The binder covers a surface of the eukaryotic thioredoxin-like protein where two helical segments meet neighbouring loops and a strand, mixing acidic side chains with aromatic rings and methionines. The binder is a 66-residue, three-helix miniprotein that initially meets this surface mainly through helix 3. Every structure and binding outcome described here is a computational prediction, not a measurement.

Target sequence: MSYMLTHLHNGWQVDQAILSEEDRIVVIRFGHDWDPTCMKMDEVLYSIAEKVKNFAVIYLVDTTAVPDFNKMYELYDPCTVMFFFRNKHIMIDLGTGNNNKINWALEDKQEMIDIVETVYRGARKGRGLVVSPKDYSTKYRY

Starting binder: MSREEFERRFREMRREAEALARRGDYWGALDVAVEYAAEFSDDEAAFKIHMEARRLVVRYEKLARQ

Each mutant is made from the current lead, the best design up to that point. Residues belong to the binder unless assigned to the target.

## Mutant 1

L30N/V34L/F47Y/H50R increases predicted affinity and becomes the current lead. On helix 3, Y47 keeps the phenylalanine's packing against target G11, W12 and D15 and adds a hydrogen bond to target D68. R50 replaces histidine's hydrogen bond to target D15 with a salt bridge and lies against target W12. On helix 2, N30 makes no stable contact and L34 grazes target N87, while loop residue F40 leaves target Q16. Better pairing with the two aspartates plausibly explains the gain, although no substitution is isolated here.

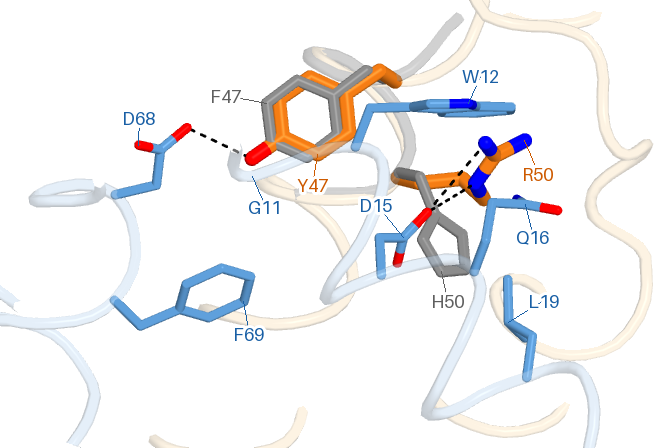
F47Y and H50R, with old side chains in gray and new ones in orange, beside target residues in blue, including W12, D15 and D68. Dashes in these pictures mark polar contacts in a single prediction; some don't hold up in repeat predictions, and the text doesn't count them.

## Mutant 2

With L34V/A37S/Y47V/R65M, predicted affinity decreases sharply. V47 retains only target W12 among the tyrosine's partners. V34 and S37 form hydrogen bonds with target N87, and M65 meets target M91 as arginine does, so the missing ring is the likeliest cause.

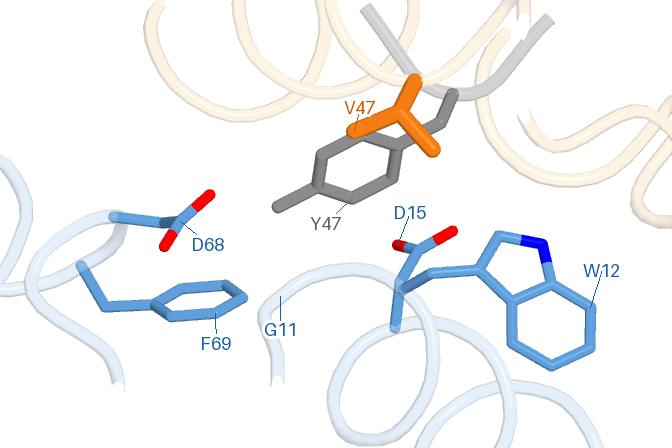
Y47V beside target G11, W12, D15 and D68.

## Mutant 3

V58L decreases predicted affinity. Both side chains pack from helix 3 against target M72 and Y73, so the contacts do not explain the loss. The compact valine may simply fit this hydrophobic patch better.

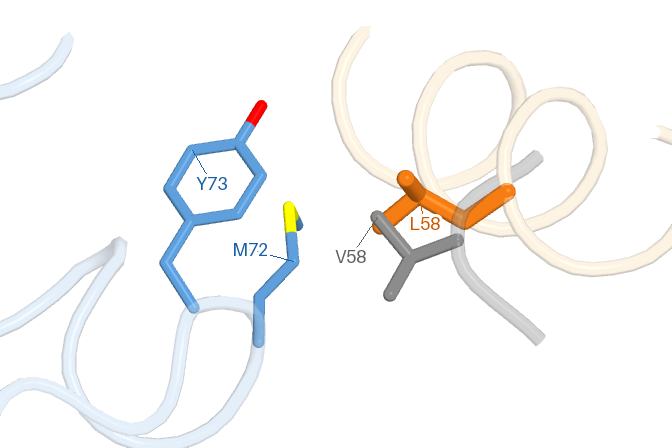
V58L with target M72 and Y73.

## Mutant 4

For A19R/Y26F/A46G/Y47F, predicted affinity decreases. F47 still rests on target G11, W12 and D15 but lacks the hydroxyl to bond with target D68, and E61 loses contact with target M91. The other substituted positions have no lasting target contact before or after, though glycine may destabilize helix 3.

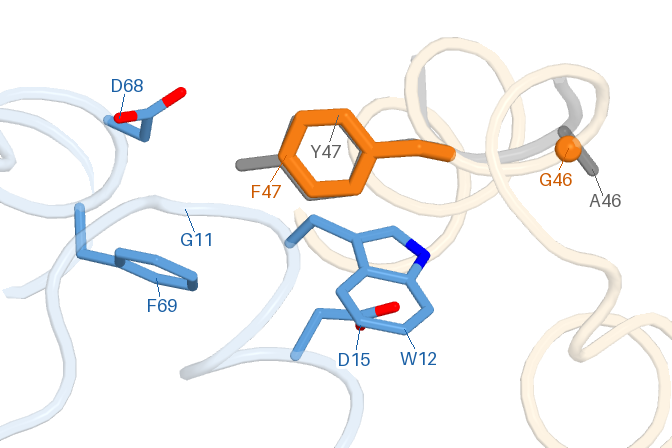
Y47F and A46G, shown with target G11, W12, D15 and D68.

## Mutant 5

Y47A alone causes a large decrease in predicted affinity. Alanine reaches only target W12, giving up the packing on target G11 and D15 and the hydrogen bond to target D68. M51 also parts from target D68, and E61 from target M91, although F40 gains target L19. The tyrosine appears to seat helix 3 as a whole.

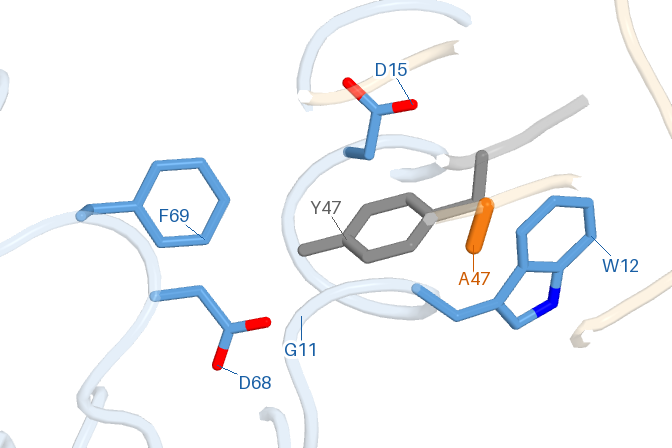
Y47A near target G11, W12, D15 and D68.

## Mutant 6

D43M/Y47A/R50K/K62H greatly decreases predicted affinity. The binder cannot be placed reliably, so its new contacts are unknown. Besides repeating the damaging Y47A, it alters the residues that form salt bridges with target D15 (R50) and target E74 (K62).

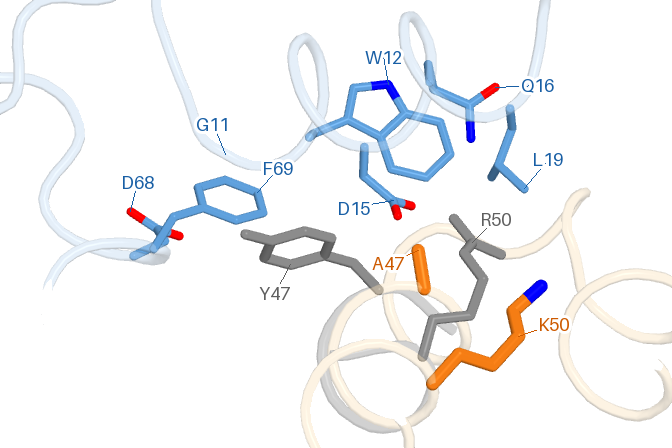
Y47A and R50K, overlaid on the current lead's pose, with target W12, D15 and D68.

## Mutant 7

Under E44Q/R54E/E61D/K62Q, predicted affinity decreases steeply, and no dependable binding mode emerges. In the current lead, R54 sits midway along helix 3, forming a salt bridge with target D15, a hydrogen bond with target N87 and packing contacts with target I18 and M72. Glutamate would probably repel that aspartate, while neutral Q62 cannot keep the salt bridge to target E74.

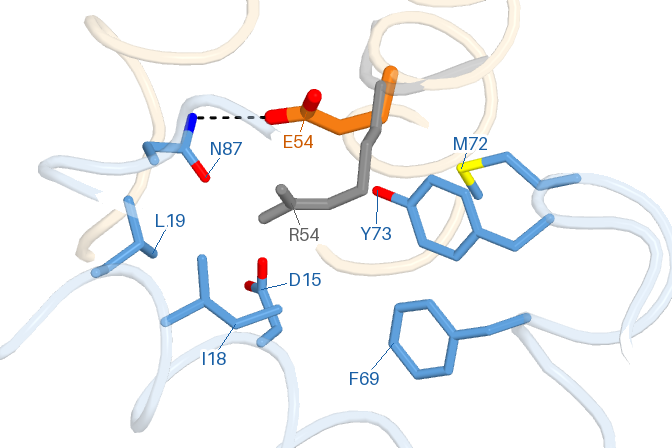
R54E among target D15, I18, M72 and N87.

## Mutant 8

A37L/R50M/R54V/E61I brings a large decrease in predicted affinity and leaves the binder's position uncertain. Both arginines that pair with target D15 become nonpolar. Covering a carboxylate without a polar partner is generally costly, which may account for much of the loss.

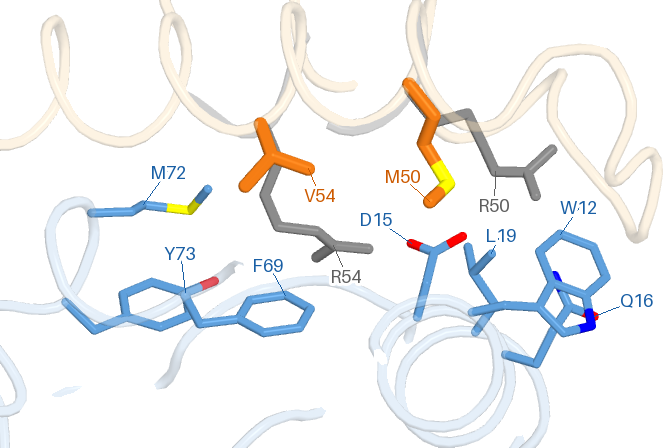
R54V and R50M, superimposed on the current lead's pose, with target W12, D15 and M72.

## Mutant 9

R54P strongly decreases predicted affinity, and no reliable complex is obtained. Proline cannot reproduce arginine's bonds to target D15 and N87. It also lacks the backbone NH that a helix needs, so lost contacts and a distorted helix 3 may both contribute.

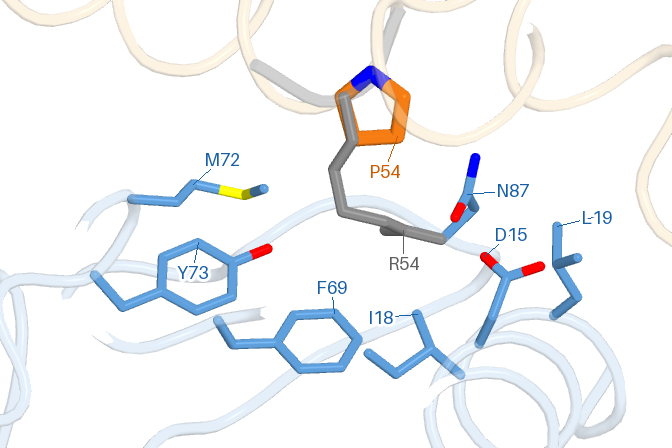
R54P, placed on the current lead's pose, with target D15, I18, M72 and N87.

## Mutant 10

The reversion L34V decreases predicted affinity. Either residue only brushes target N87, so local contacts offer little explanation. E61 loses target M91, which might reflect a small shift in how the helices sit.

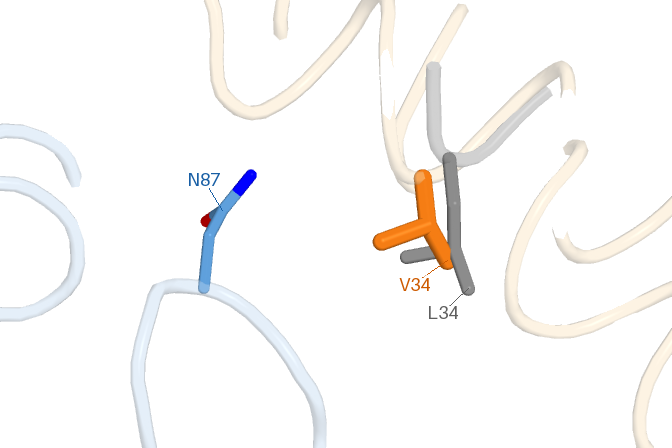
L34V next to target N87.

## Mutant 11

With R50D/M51G/R54N/E61M, predicted affinity decreases greatly and the interface cannot be modelled with confidence. Target D15 loses both arginine partners and would face an aspartate. Glycine also removes M51's packing on target D68 and F69 and may loosen the helix.

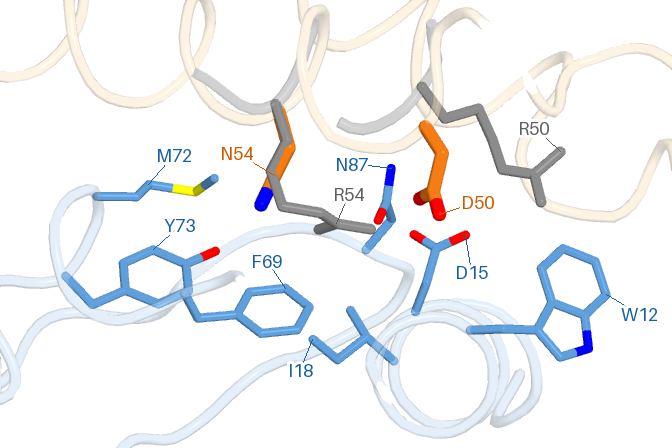
R54N and R50D, overlaid on the current lead's pose, with target W12, D15 and N87.

## Mutant 12

D42V/R55H/E61L/K62Y decreases predicted affinity. V42 stays at the interface margin, and H55 preserves arginine's packing on target M72. The cost more likely arises toward the end of helix 3, where Y62 loses the salt bridge to target E74 and L61 trades target M91 for a glancing contact with target H89.

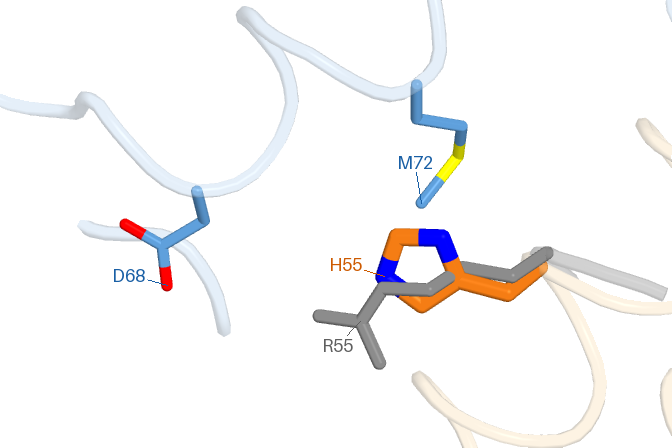
R55H beside target D68 and M72.

## Mutant 13

M51V/V58I/K62L/R65V produces a steep decrease in predicted affinity, with no trustworthy placement of the binder. Valines probably lack the reach of M51 toward target F69 and of R65 toward target M91, and leucine cannot pair with target E74. The added β-branched residues may also weaken helix 3.

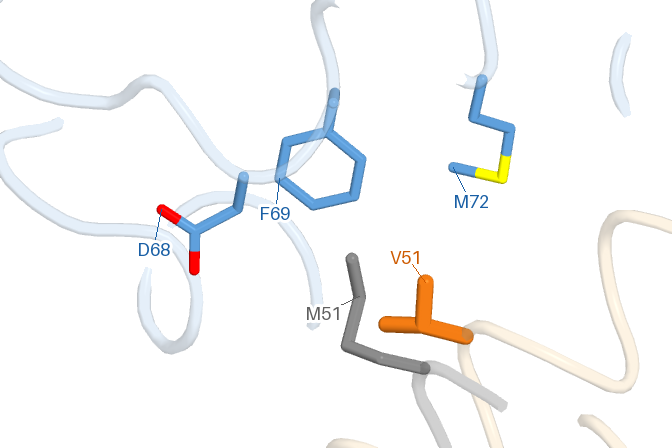
M51V with target D68, F69 and M72.

## Mutant 14

D43N leaves predicted affinity essentially unchanged and is not retained. Aspartate and asparagine both just skim target W12 from the start of helix 3, suggesting that charge matters little here.

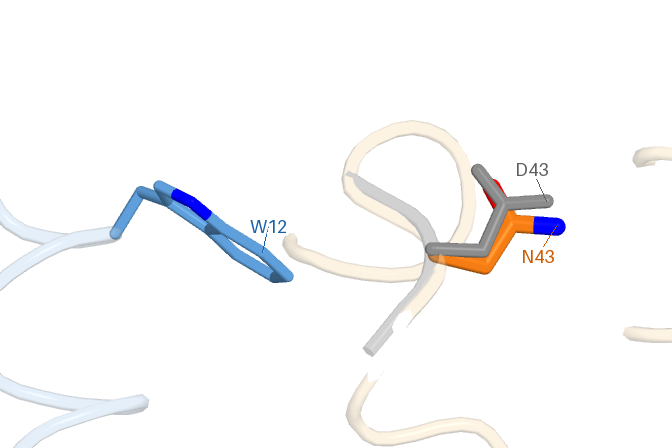
D43N near target W12.

## Mutant 15

For A19R/L34V/Y47F/R55S, predicted affinity decreases. F47 packs against target D68 without a hydrogen bond, and the short S55 keeps little of arginine's contact with target M72. R19 has no stable target partner. V34 now meets target K88, but L34V is unfavourable alone, so the loss cannot be assigned to Y47F.

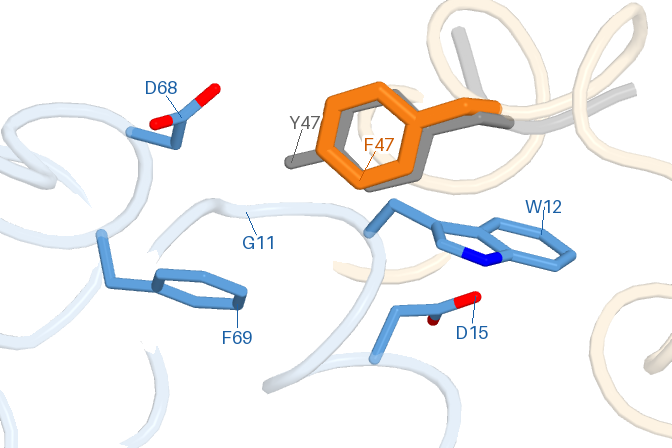
Y47F among target G11, W12, D15 and D68.

## Mutant 16

E5R/E18R/Y26F/A38D greatly increases predicted affinity, and all four substitutions enter the current lead. None of the new side chains, on helices 1 and 2, contacts the target consistently, and D38 gives up alanine's faint contact with target N87. Elsewhere, W27 now packs against target K88 and G126 and D43 replaces E44 against target W12, while E61 leaves target M91. The gain may come indirectly from a better engaged helix 2 or a more positive net charge, but no single substitution can be credited.

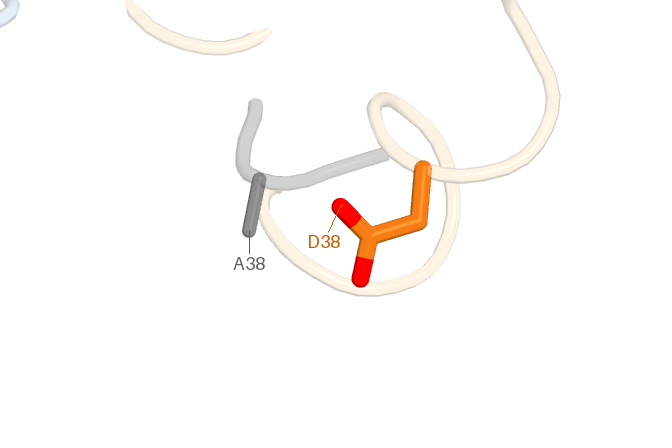
A38D, with the previous binder overlaid on the new pose and no target residue near enough to draw.

## Mutant 17

E7R increases predicted affinity and is carried forward. Neither residue at this helix 1 position holds a target contact, although E61 regains target M91. Direct contacts therefore leave the gain largely unexplained. The charge reversal may improve long-range attraction to the acidic residues of the site.

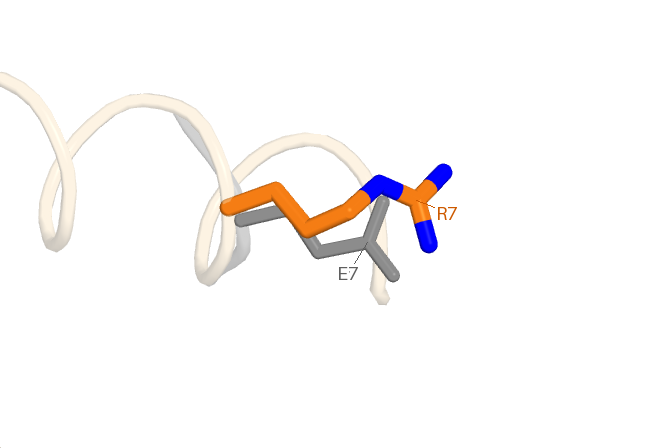
E7R, with no target residue close enough to show.

## The resulting design

The best design combines mutants 1, 16 and 17, and its predicted affinity is far higher than that of the starting binder.

Final sequence: MSRERFRRRFREMRREARALARRGDFWGANDVALEYADEFSDDEAAYKIRMEARRLVVRYEKLARQ

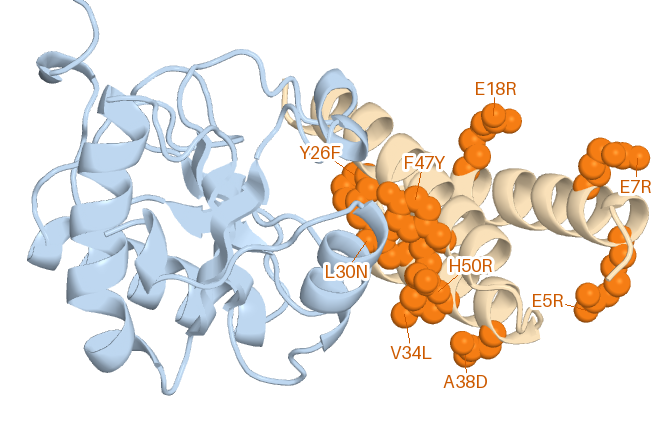
The final complex, with the target in pale blue, the binder in pale orange and side chains that differ from the start as orange spheres.

## What the target wants from a binder

The predictions favor an interface carried by helix 3, with an aromatic ring at position 47 against target G11, W12 and D15. Tyrosine, which also bonds to target D68, seems preferable to phenylalanine, although that exchange is never tested alone. Arginines at 50 and 54 pair with target D15, and lysine at 62 with target E74. Methionine at 51 and a compact valine at 58 cover the patch formed by target F69, M72 and Y73, flanked by the long side chains of R55 on target M72 and R65 on target M91 and L129. Much of this evidence comes from combined substitutions.

In the final model, helix 2 extends the interface. The aromatic F26 and W27 lie against target K88, which also forms a salt bridge with E61, and W27 reaches target F85, I90 and G126. N30 bonds to the backbone of target N87, and L34, preferred over valine, rests on target L19. Replacing glutamate with arginine on helix 1 is also favored, most clearly at position 7.

The predictions disfavor small residues at 47, leucine at 58 and proline at 54, along with combinations that put glycine into helix 3 or deprive target D15 and E74 of their positively charged partners.